Substitutions in a nanobody directed at formate dehydrogenase subunit delta

The target is formate dehydrogenase subunit delta from Pseudonocardia.

Target sequence: MKREESSIPTNVRMANDLAPYVRHFPAAVAHVELAEYLRRYWDSRMRLALFAQIDADQSGSDPLVLAAVALLRGQGTSLPDGP

Starting nanobody (both chains are numbered sequentially): QVQLQESGGGLVQAGGSLRLSCAASGSTSGLPMRGWYRQAPGKQRELVAVIGLGSTNYADSVKGRFTISRDNAKNTVYLQMDSLRPEDTAVYYCNAVDFPPRITDYWGQGTQVTVSS

In silico complex, binder last:
Amino acid sequence: MKREESSIPTNVRMANDLAPYVRHFPAAVAHVELAEYLRRYWDSRMRLALFAQIDADQSGSDPLVLAAVALLRGQGTSLPDGP
Amino acid sequence: QVQLQESGGGLVQAGGSLRLSCAASGSTSGLPMRGWYRQAPGKQRELVAVIGLGSTNYADSVKGRFTISRDNAKNTVYLQMDSLRPEDTAVYYCNAVDFPPRITDYWGQGTQVTVSS
């Protein structure tokens, strides 16, 4: 059980820690709130590291984190006014 | 360090209204999530309303009667409570969540709301 925590990459673990707090919002928008937090408060290096860590292995990621990342990558593709 | 100060509680007749305020002092960099909780005698603390970066949510028992809002310039959140009922009687606590560098919950001291029939 201890191995589970130490094997989760750092940015995935940090994002997972946010998931319980956004679960106060309706299920349809919880991932939107998490994505917006990552967009506003994480710099681009932190977000890119998260994407790489998820791409290597999704199994340690909270489902809300996966949904937020999917949304965030789509926003970065379609909206040039954010980083 | 963040400190939260509630105000606006008191005694009100059923059907009346109150507006609670929660001013945050200290760091102004964050607090992406703010909320109101309440605890009635003999009950556990329950979520009343929460406001994030673009969304709100409410307990089913207060939907349509209570409205949470925030004024970022004043670093203050509000709970407008309309159509108050005796079962809304509780101590109301404001909450703020600061995420970086670690997740920290901040709580106010609470303000009493009493709704008489």

All structures and effects on binding described here are computed predictions, not measurements.

Round 1. G54R/P100S alters CDR2, where the G54 backbone hydrogen-bonds to target E33, and CDR3, where P100 grazes target Y37. Predicted affinity increases, and the variant becomes the parent sequence. R54 keeps the backbone bond and adds a salt bridge to target E36, while S100 remains peripheral. Charge pairing with this acidic helix is the likelier explanation, although neither substitution is tested alone.

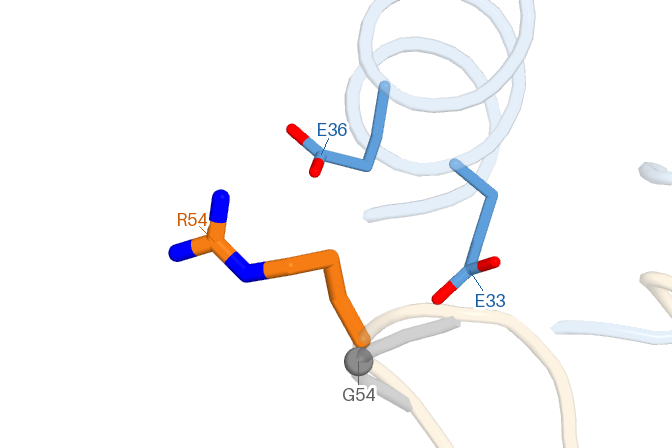
G54R beside target E33 and E36, with the old side chain gray, the new one orange and target residues blue. Dashes in these pictures mark polar contacts in a single prediction; the discussion ignores those that don't recur across predictions.

Round 2. M33L/S55K replaces M33 in CDR1, which lies against target Y21, H24 and F25, and S55 in CDR2, which touches target F25 and hydrogen-bonds to E33. The pair is predicted to impair binding and is dropped. L33 loses target H24. K55 reaches target V29 but retains only the backbone bond to E33, suggesting that a short hydroxyl serves this acid better than a long, positive side chain.

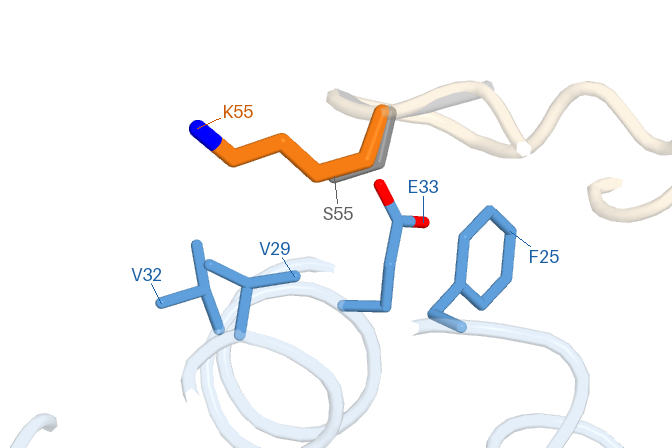
S55K with target F25, V29, V32 and E33.

Round 3. N57Q/S100G lengthens N57 in CDR2, which hydrogen-bonds to the target H24 backbone and touches F25 and P26, and removes the peripheral S100 side chain. The variant is expected to be a weaker binder, so the parent sequence stays. Q57 loses the hydrogen bond, perhaps because its extra methylene misplaces the amide. Binder F99 gains a backbone bond to target Y37, but binder M33 leaves target Y21 and H24.

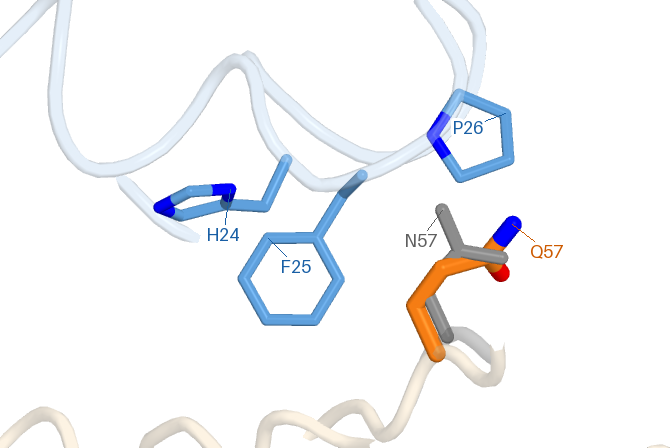
N57Q with target H24, F25 and P26.

Round 4. G52Y/I103Q changes G52 in CDR2, in faint contact with target F25 and E33, and I103 in CDR3, which rests on target D17, L18 and Y21. Predicted affinity decreases sharply, and both are discarded. No reliable complex emerges, so contacts cannot explain the result. Tyrosine may not fit where glycine sat, and glutamine may suit the largely nonpolar L18/Y21 surface poorly.

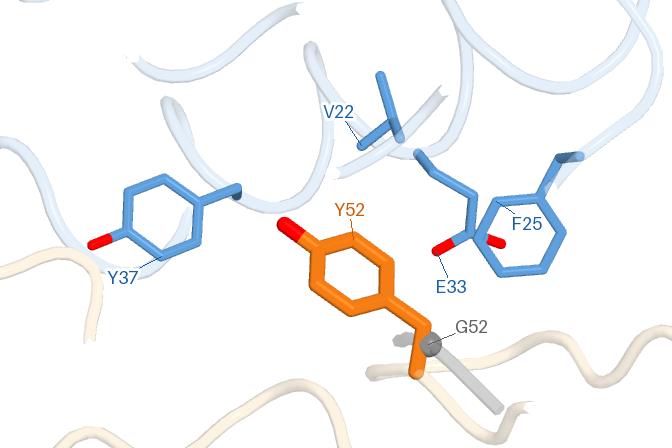
G52Y with target V22, F25, E33 and Y37.

Round 5. G52E/N57S puts an acid at the glycine beside target F25 and E33 and shortens the residue bonded to the target H24 backbone. This combination is predicted to be severely damaging and is not kept. Again the binder cannot be placed with confidence. Crowding at binder position 52 would fit both rounds, and repulsion from target E33 or loss of the N57 bond could contribute.

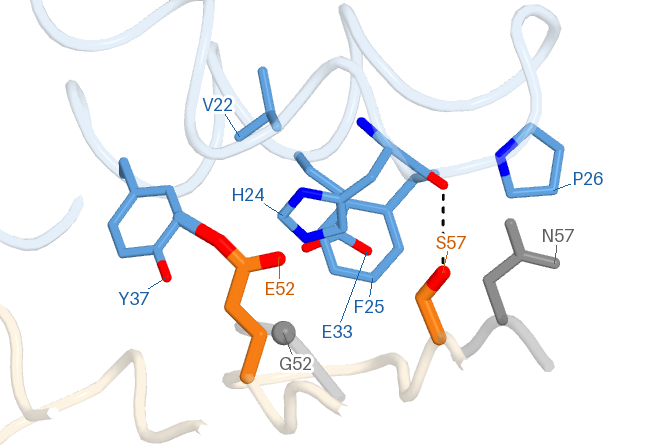
G52E/N57S with target V22, H24, F25, P26, E33 and Y37.

Round 6. M33L/F99P revisits the methionine against target Y21, H24 and F25 and replaces F99 in CDR3, which contacts target L18, Y21 and Y37. The pair is predicted to be advantageous and enters the parent sequence. L33 now spans target Y21, F25 and Y37. P99 touches target L18, Y37 and Y41 and forms a backbone hydrogen bond to W42. Binder P101 reaches target M14, and the binder's framework Y37 hydrogen-bonds to target H24. A compact, rigid proline may let CDR3 settle closer, though leucine could share the credit. Its presence here also points to S55K as the liability in round 2.

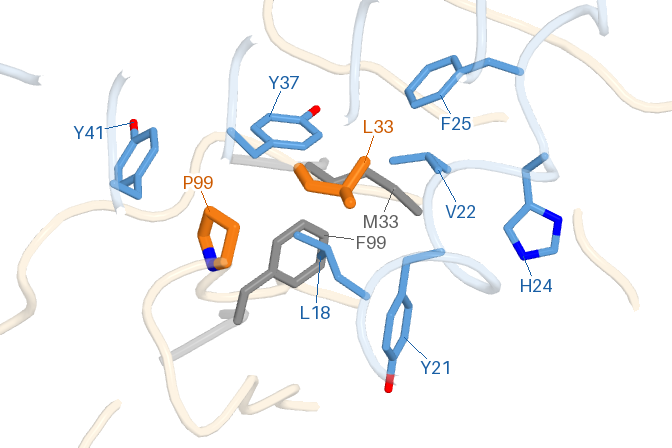
M33L/F99P with target L18, Y21, V22, H24, F25, Y37 and Y41.

Round 7. L33S/T56S shrinks the leucine among target Y21, F25 and Y37, along with T56 in CDR2, which only brushes target F25 and P26. These substitutions are expected to reduce affinity and are set aside. S33 retains just target Y21, and binder P32 and P99 lose target Y41. Serine is probably too small and polar to fill this aromatic pocket.

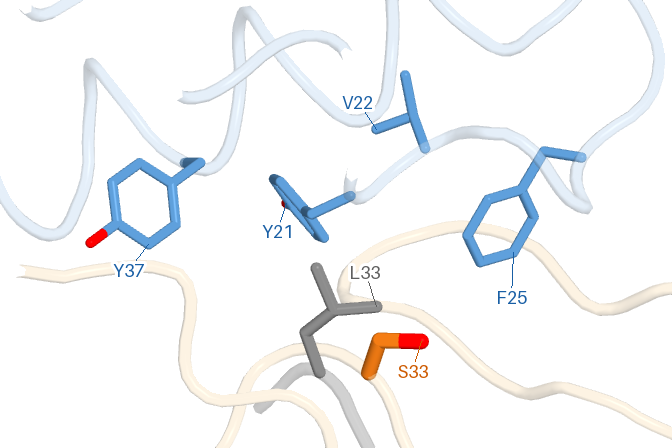
L33S with target Y21, V22, F25 and Y37.

Round 8. L33R/R54A puts a charge in place of the leucine contacting target Y21, F25 and Y37, and removes the arginine paired with target E36. A much weaker binder is expected, leaving the parent sequence unchanged. R33 hydrogen-bonds to the target Y21 backbone but loses Y37, A54 cannot reach target E36, and binder P99 loses its bond to target W42. Both the charge among aromatic rings and the missing salt bridge are plausible costs.

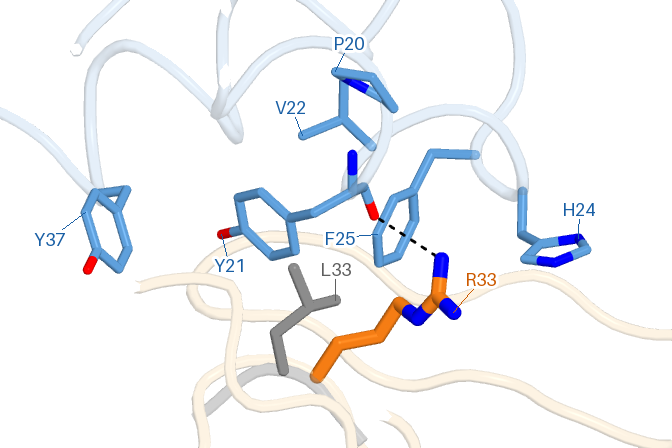
L33R with target P20, Y21, V22, H24, F25 and Y37.

Round 9. L33F/G52A enlarges the leucine that meets target Y21, F25 and Y37 and the glycine that skims F25, E33 and Y37. Predicted affinity decreases greatly, and neither is retained. F33 trades target F25 for V22, while A52 presses against target F25 and E33. The hydrogen bonds from binder Y37 to target H24 and from binder P99 to target W42 disappear, suggesting that added bulk, even when nonpolar, displaces the binder.

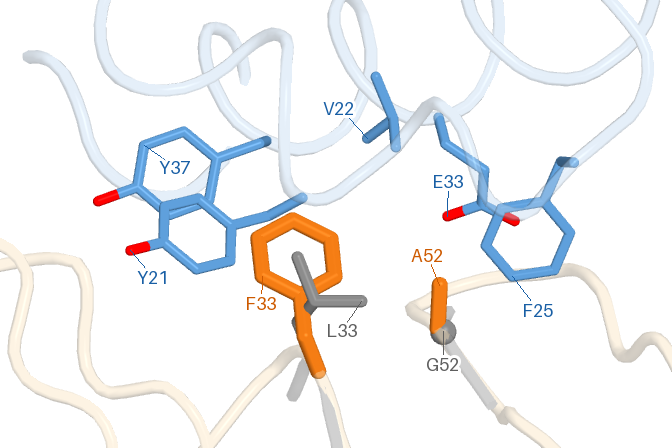
L33F/G52A with target Y21, V22, F25, E33 and Y37.

Round 10. V50R/P99H replaces V50 in CDR2, seated against target H24 and F25, and the proline that touches target L18, Y37 and Y41 and bonds to W42. The pair is predicted to impair binding severely and is rejected. R50 keeps the same neighbors, but H99 loses target Y41 and W42, and binder L33 leaves target Y21 and F25. The larger, more polar side chains may disturb the central packing.

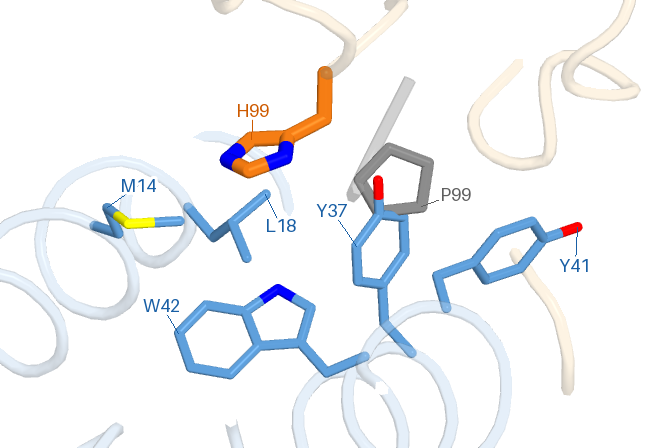
P99H with target M14, L18, Y37, Y41 and W42.

Round 11. V50Y/P99Y installs tyrosines at the same sites, one facing target H24 and F25, the other L18, Y37, Y41 and W42. A large decrease in affinity is predicted, so the parent sequence stands. Y50 finds no new partner. Y99 reaches target M14 and touches W42, but without the backbone bond, and binder Y37 loses its bond to target H24. Extra aromatic surface apparently cannot replace a close fit.

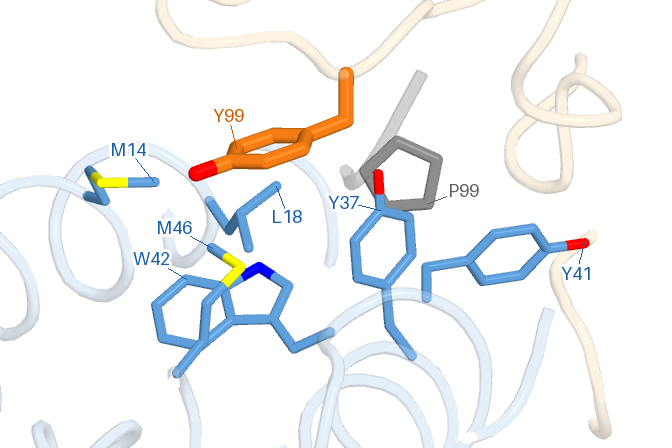
P99Y with target M14, L18, Y37, Y41, W42 and M46.

Round 12. V50I/S100F adds a methylene to the valine against target H24 and F25 and a ring to S100, now at the fringe of target Y41 and W42. The variant is expected to be a far weaker binder and is abandoned. I50 preserves valine's contacts and F100 reaches target M46, yet binder L33 loses target Y21 and Y37, and binder Y37 releases target H24. Either enlargement could be shifting the interface.

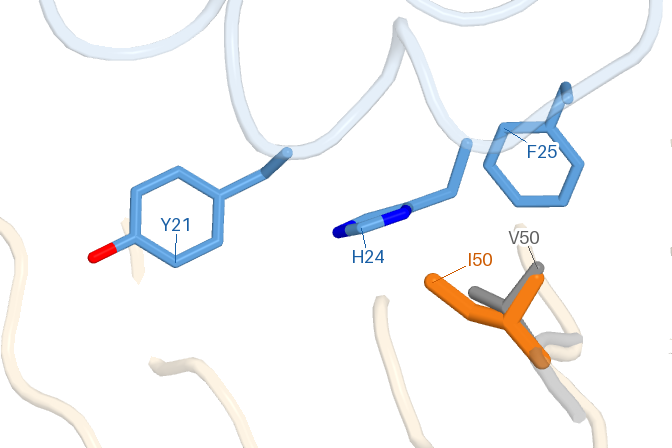
V50I with target Y21, H24 and F25.

Round 13. L53I/D105Y changes L53 in CDR2, which touches target E36 and Y37 and bonds through its backbone to E33, and D105 in CDR3, which hydrogen-bonds to target Y21. The substitutions are expected to reduce affinity substantially and are not adopted. I53 adds target R40 and Y41, whereas Y105 leaves target Y21 and merely grazes D17. Binder R102 also approaches the like-charged target R13. The lost hydrogen bond and this repulsion may outweigh the added packing.

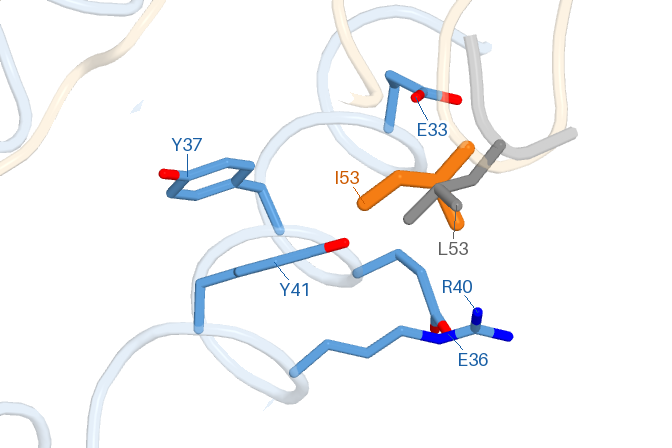
L53I with target E33, E36, Y37, R40 and Y41.

Round 14. I51M/I103V alters I51 in CDR2, in marginal contact with target F25, and trims the isoleucine on target D17, L18 and Y21. The pair is predicted to improve binding and joins the parent sequence. Both residues keep their partners, and binder R102 gains target M14. Valine may let CDR3 lie closer to this helix, but the contacts offer little explanation.

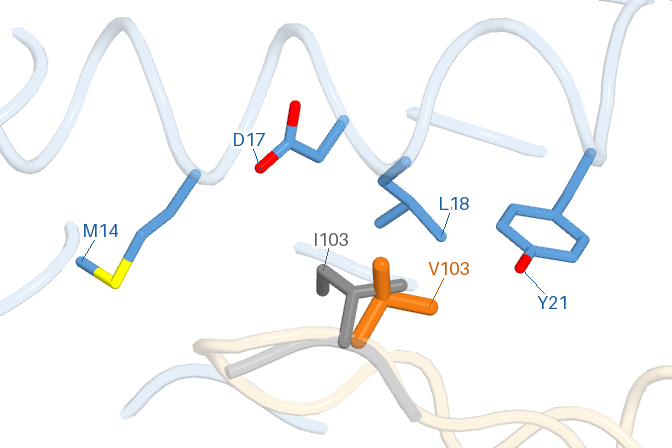
I103V with target M14, D17, L18 and Y21.

Round 15. L33K/P99F replaces the leucine among target Y21, F25 and Y37 and restores phenylalanine where proline contacts target L18, Y37, Y41 and W42. This is predicted to be highly damaging, and the parent sequence is retained. K33 hydrogen-bonds to target H24, but binder Y37 no longer does. F99 regains target Y21 at the expense of Y41 and the W42 bond. Much of the arrangement from round 6 is undone, which probably accounts for the loss.

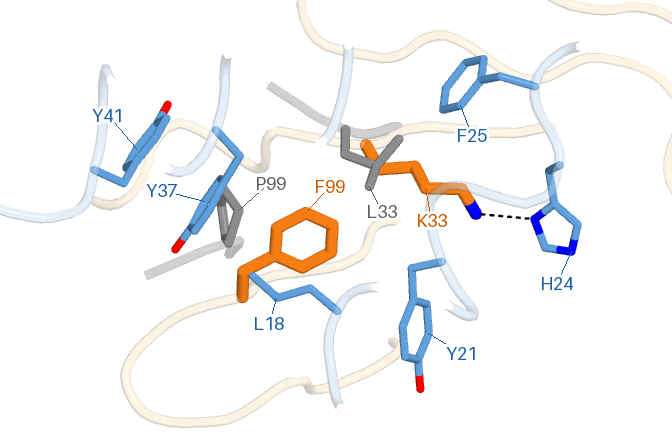
L33K/P99F with target L18, Y21, H24, F25, Y37 and Y41.

Round 16. L33N/V50I changes the leucine touching target Y21, F25 and Y37 and the valine touching H24 and F25. Predicted affinity decreases markedly, and the pair is discarded. N33 bonds to the target Y21 backbone but gives up F25 and Y37, while I50 keeps its neighbors. As with arginine and lysine, a hydrogen bond from binder position 33 seems a poor exchange for leucine's fit, though V50I also featured in round 12 and may contribute.

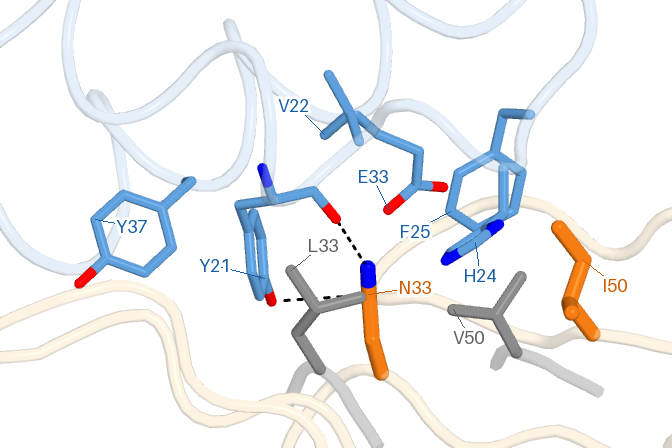
L33N/V50I with target Y21, V22, H24, F25, E33 and Y37.

Round 17. R54S/S100Y shortens the arginine, which now lies along target V32 and E36 without a salt bridge, and enlarges the serine near target Y41 and W42. A far weaker binder is expected, and neither substitution is carried forward. S54 adds a hydrogen bond to target E33 but loses V32 and E36. Y100 reaches target M14 and M46, while binder P99 loses target Y37 and the W42 bond. As in round 12, a ring at binder position 100 may pull the loop out of position.

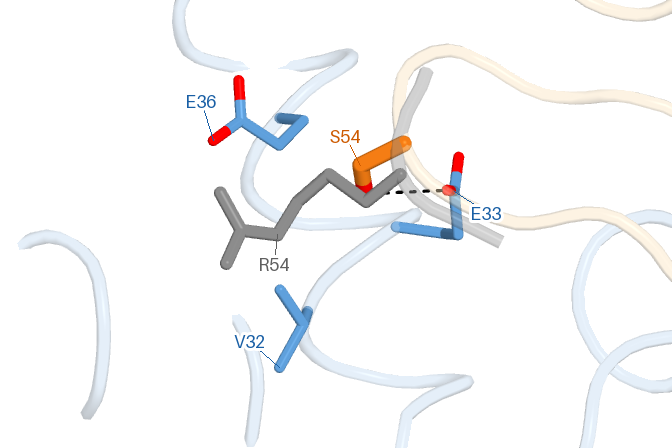
R54S with target V32, E33 and E36.

Round 18. P99I/D105F replaces the proline contacting target L18, Y37, Y41 and W42 and the aspartate bonded to target Y21. The pair is predicted to impair binding greatly and is dropped. The modelled complex is too uncertain to interpret, although losing both the proline's backbone constraint and the aspartate's hydrogen bond is a plausible cause.

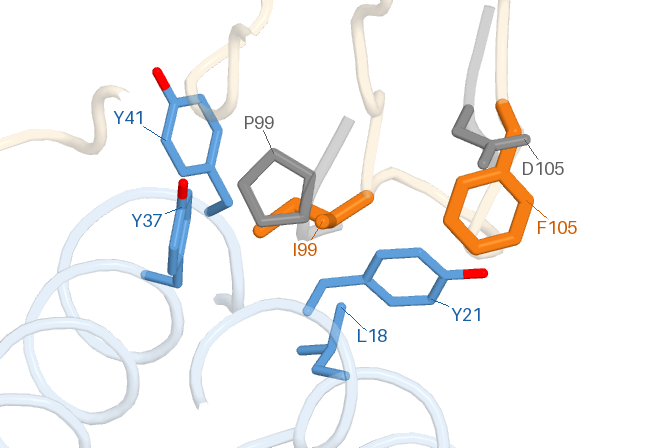
P99I/D105F with target L18, Y21, Y37 and Y41.

The best design is the parent sequence from round 14, carrying M33L/I51M/G54R/F99P/P100S/I103V. Its interface is modelled with confidence, and it is expected to be a much stronger binder than the starting nanobody.

Final sequence: QVQLQESGGGLVQAGGSLRLSCAASGSTSGLPLRGWYRQAPGKQRELVAVMGLRSTNYADSVKGRFTISRDNAKNTVYLQMDSLRPEDTAVYYCNAVDPSPRVTDYWGQGTQVTVSS

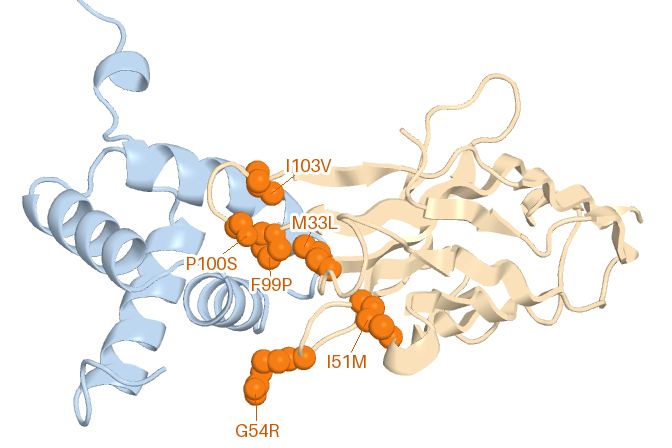
The final complex, with the target pale blue, the binder pale orange and side chains that differ from the start shown as orange spheres.

Because substitutions come in pairs, the preferences at individual positions are inferences. The predictions favor compact, nonpolar side chains against the target's aromatic surface: binder L33 among target Y21, F25 and Y37, binder V50 against target H24 and F25, and binder V103 on target L18 and Y21. They favor proline at binder position 99, beside target Y37 and Y41 and bonded to W42, with binder P32 also covering those tyrosines and P101 meeting target M14, W42 and M46.

Around this core, the predictions favor well-placed polar groups. The backbone of binder residues 53 to 55 and the S55 hydroxyl engage target E33, while the long binder R54 lies along target V32 and E36. Binder N57 and Y37 hydrogen-bond to target H24, and binder D105 to target Y21.

The predictions argue against any side chain at binder position 52, enlargement at 50, polar or aromatic residues at 33, replacement of proline at 99, and aromatic rings at 100 or 105. On this target, a new contact is seldom predicted to pay when it disturbs the packing and hydrogen bonds already in place.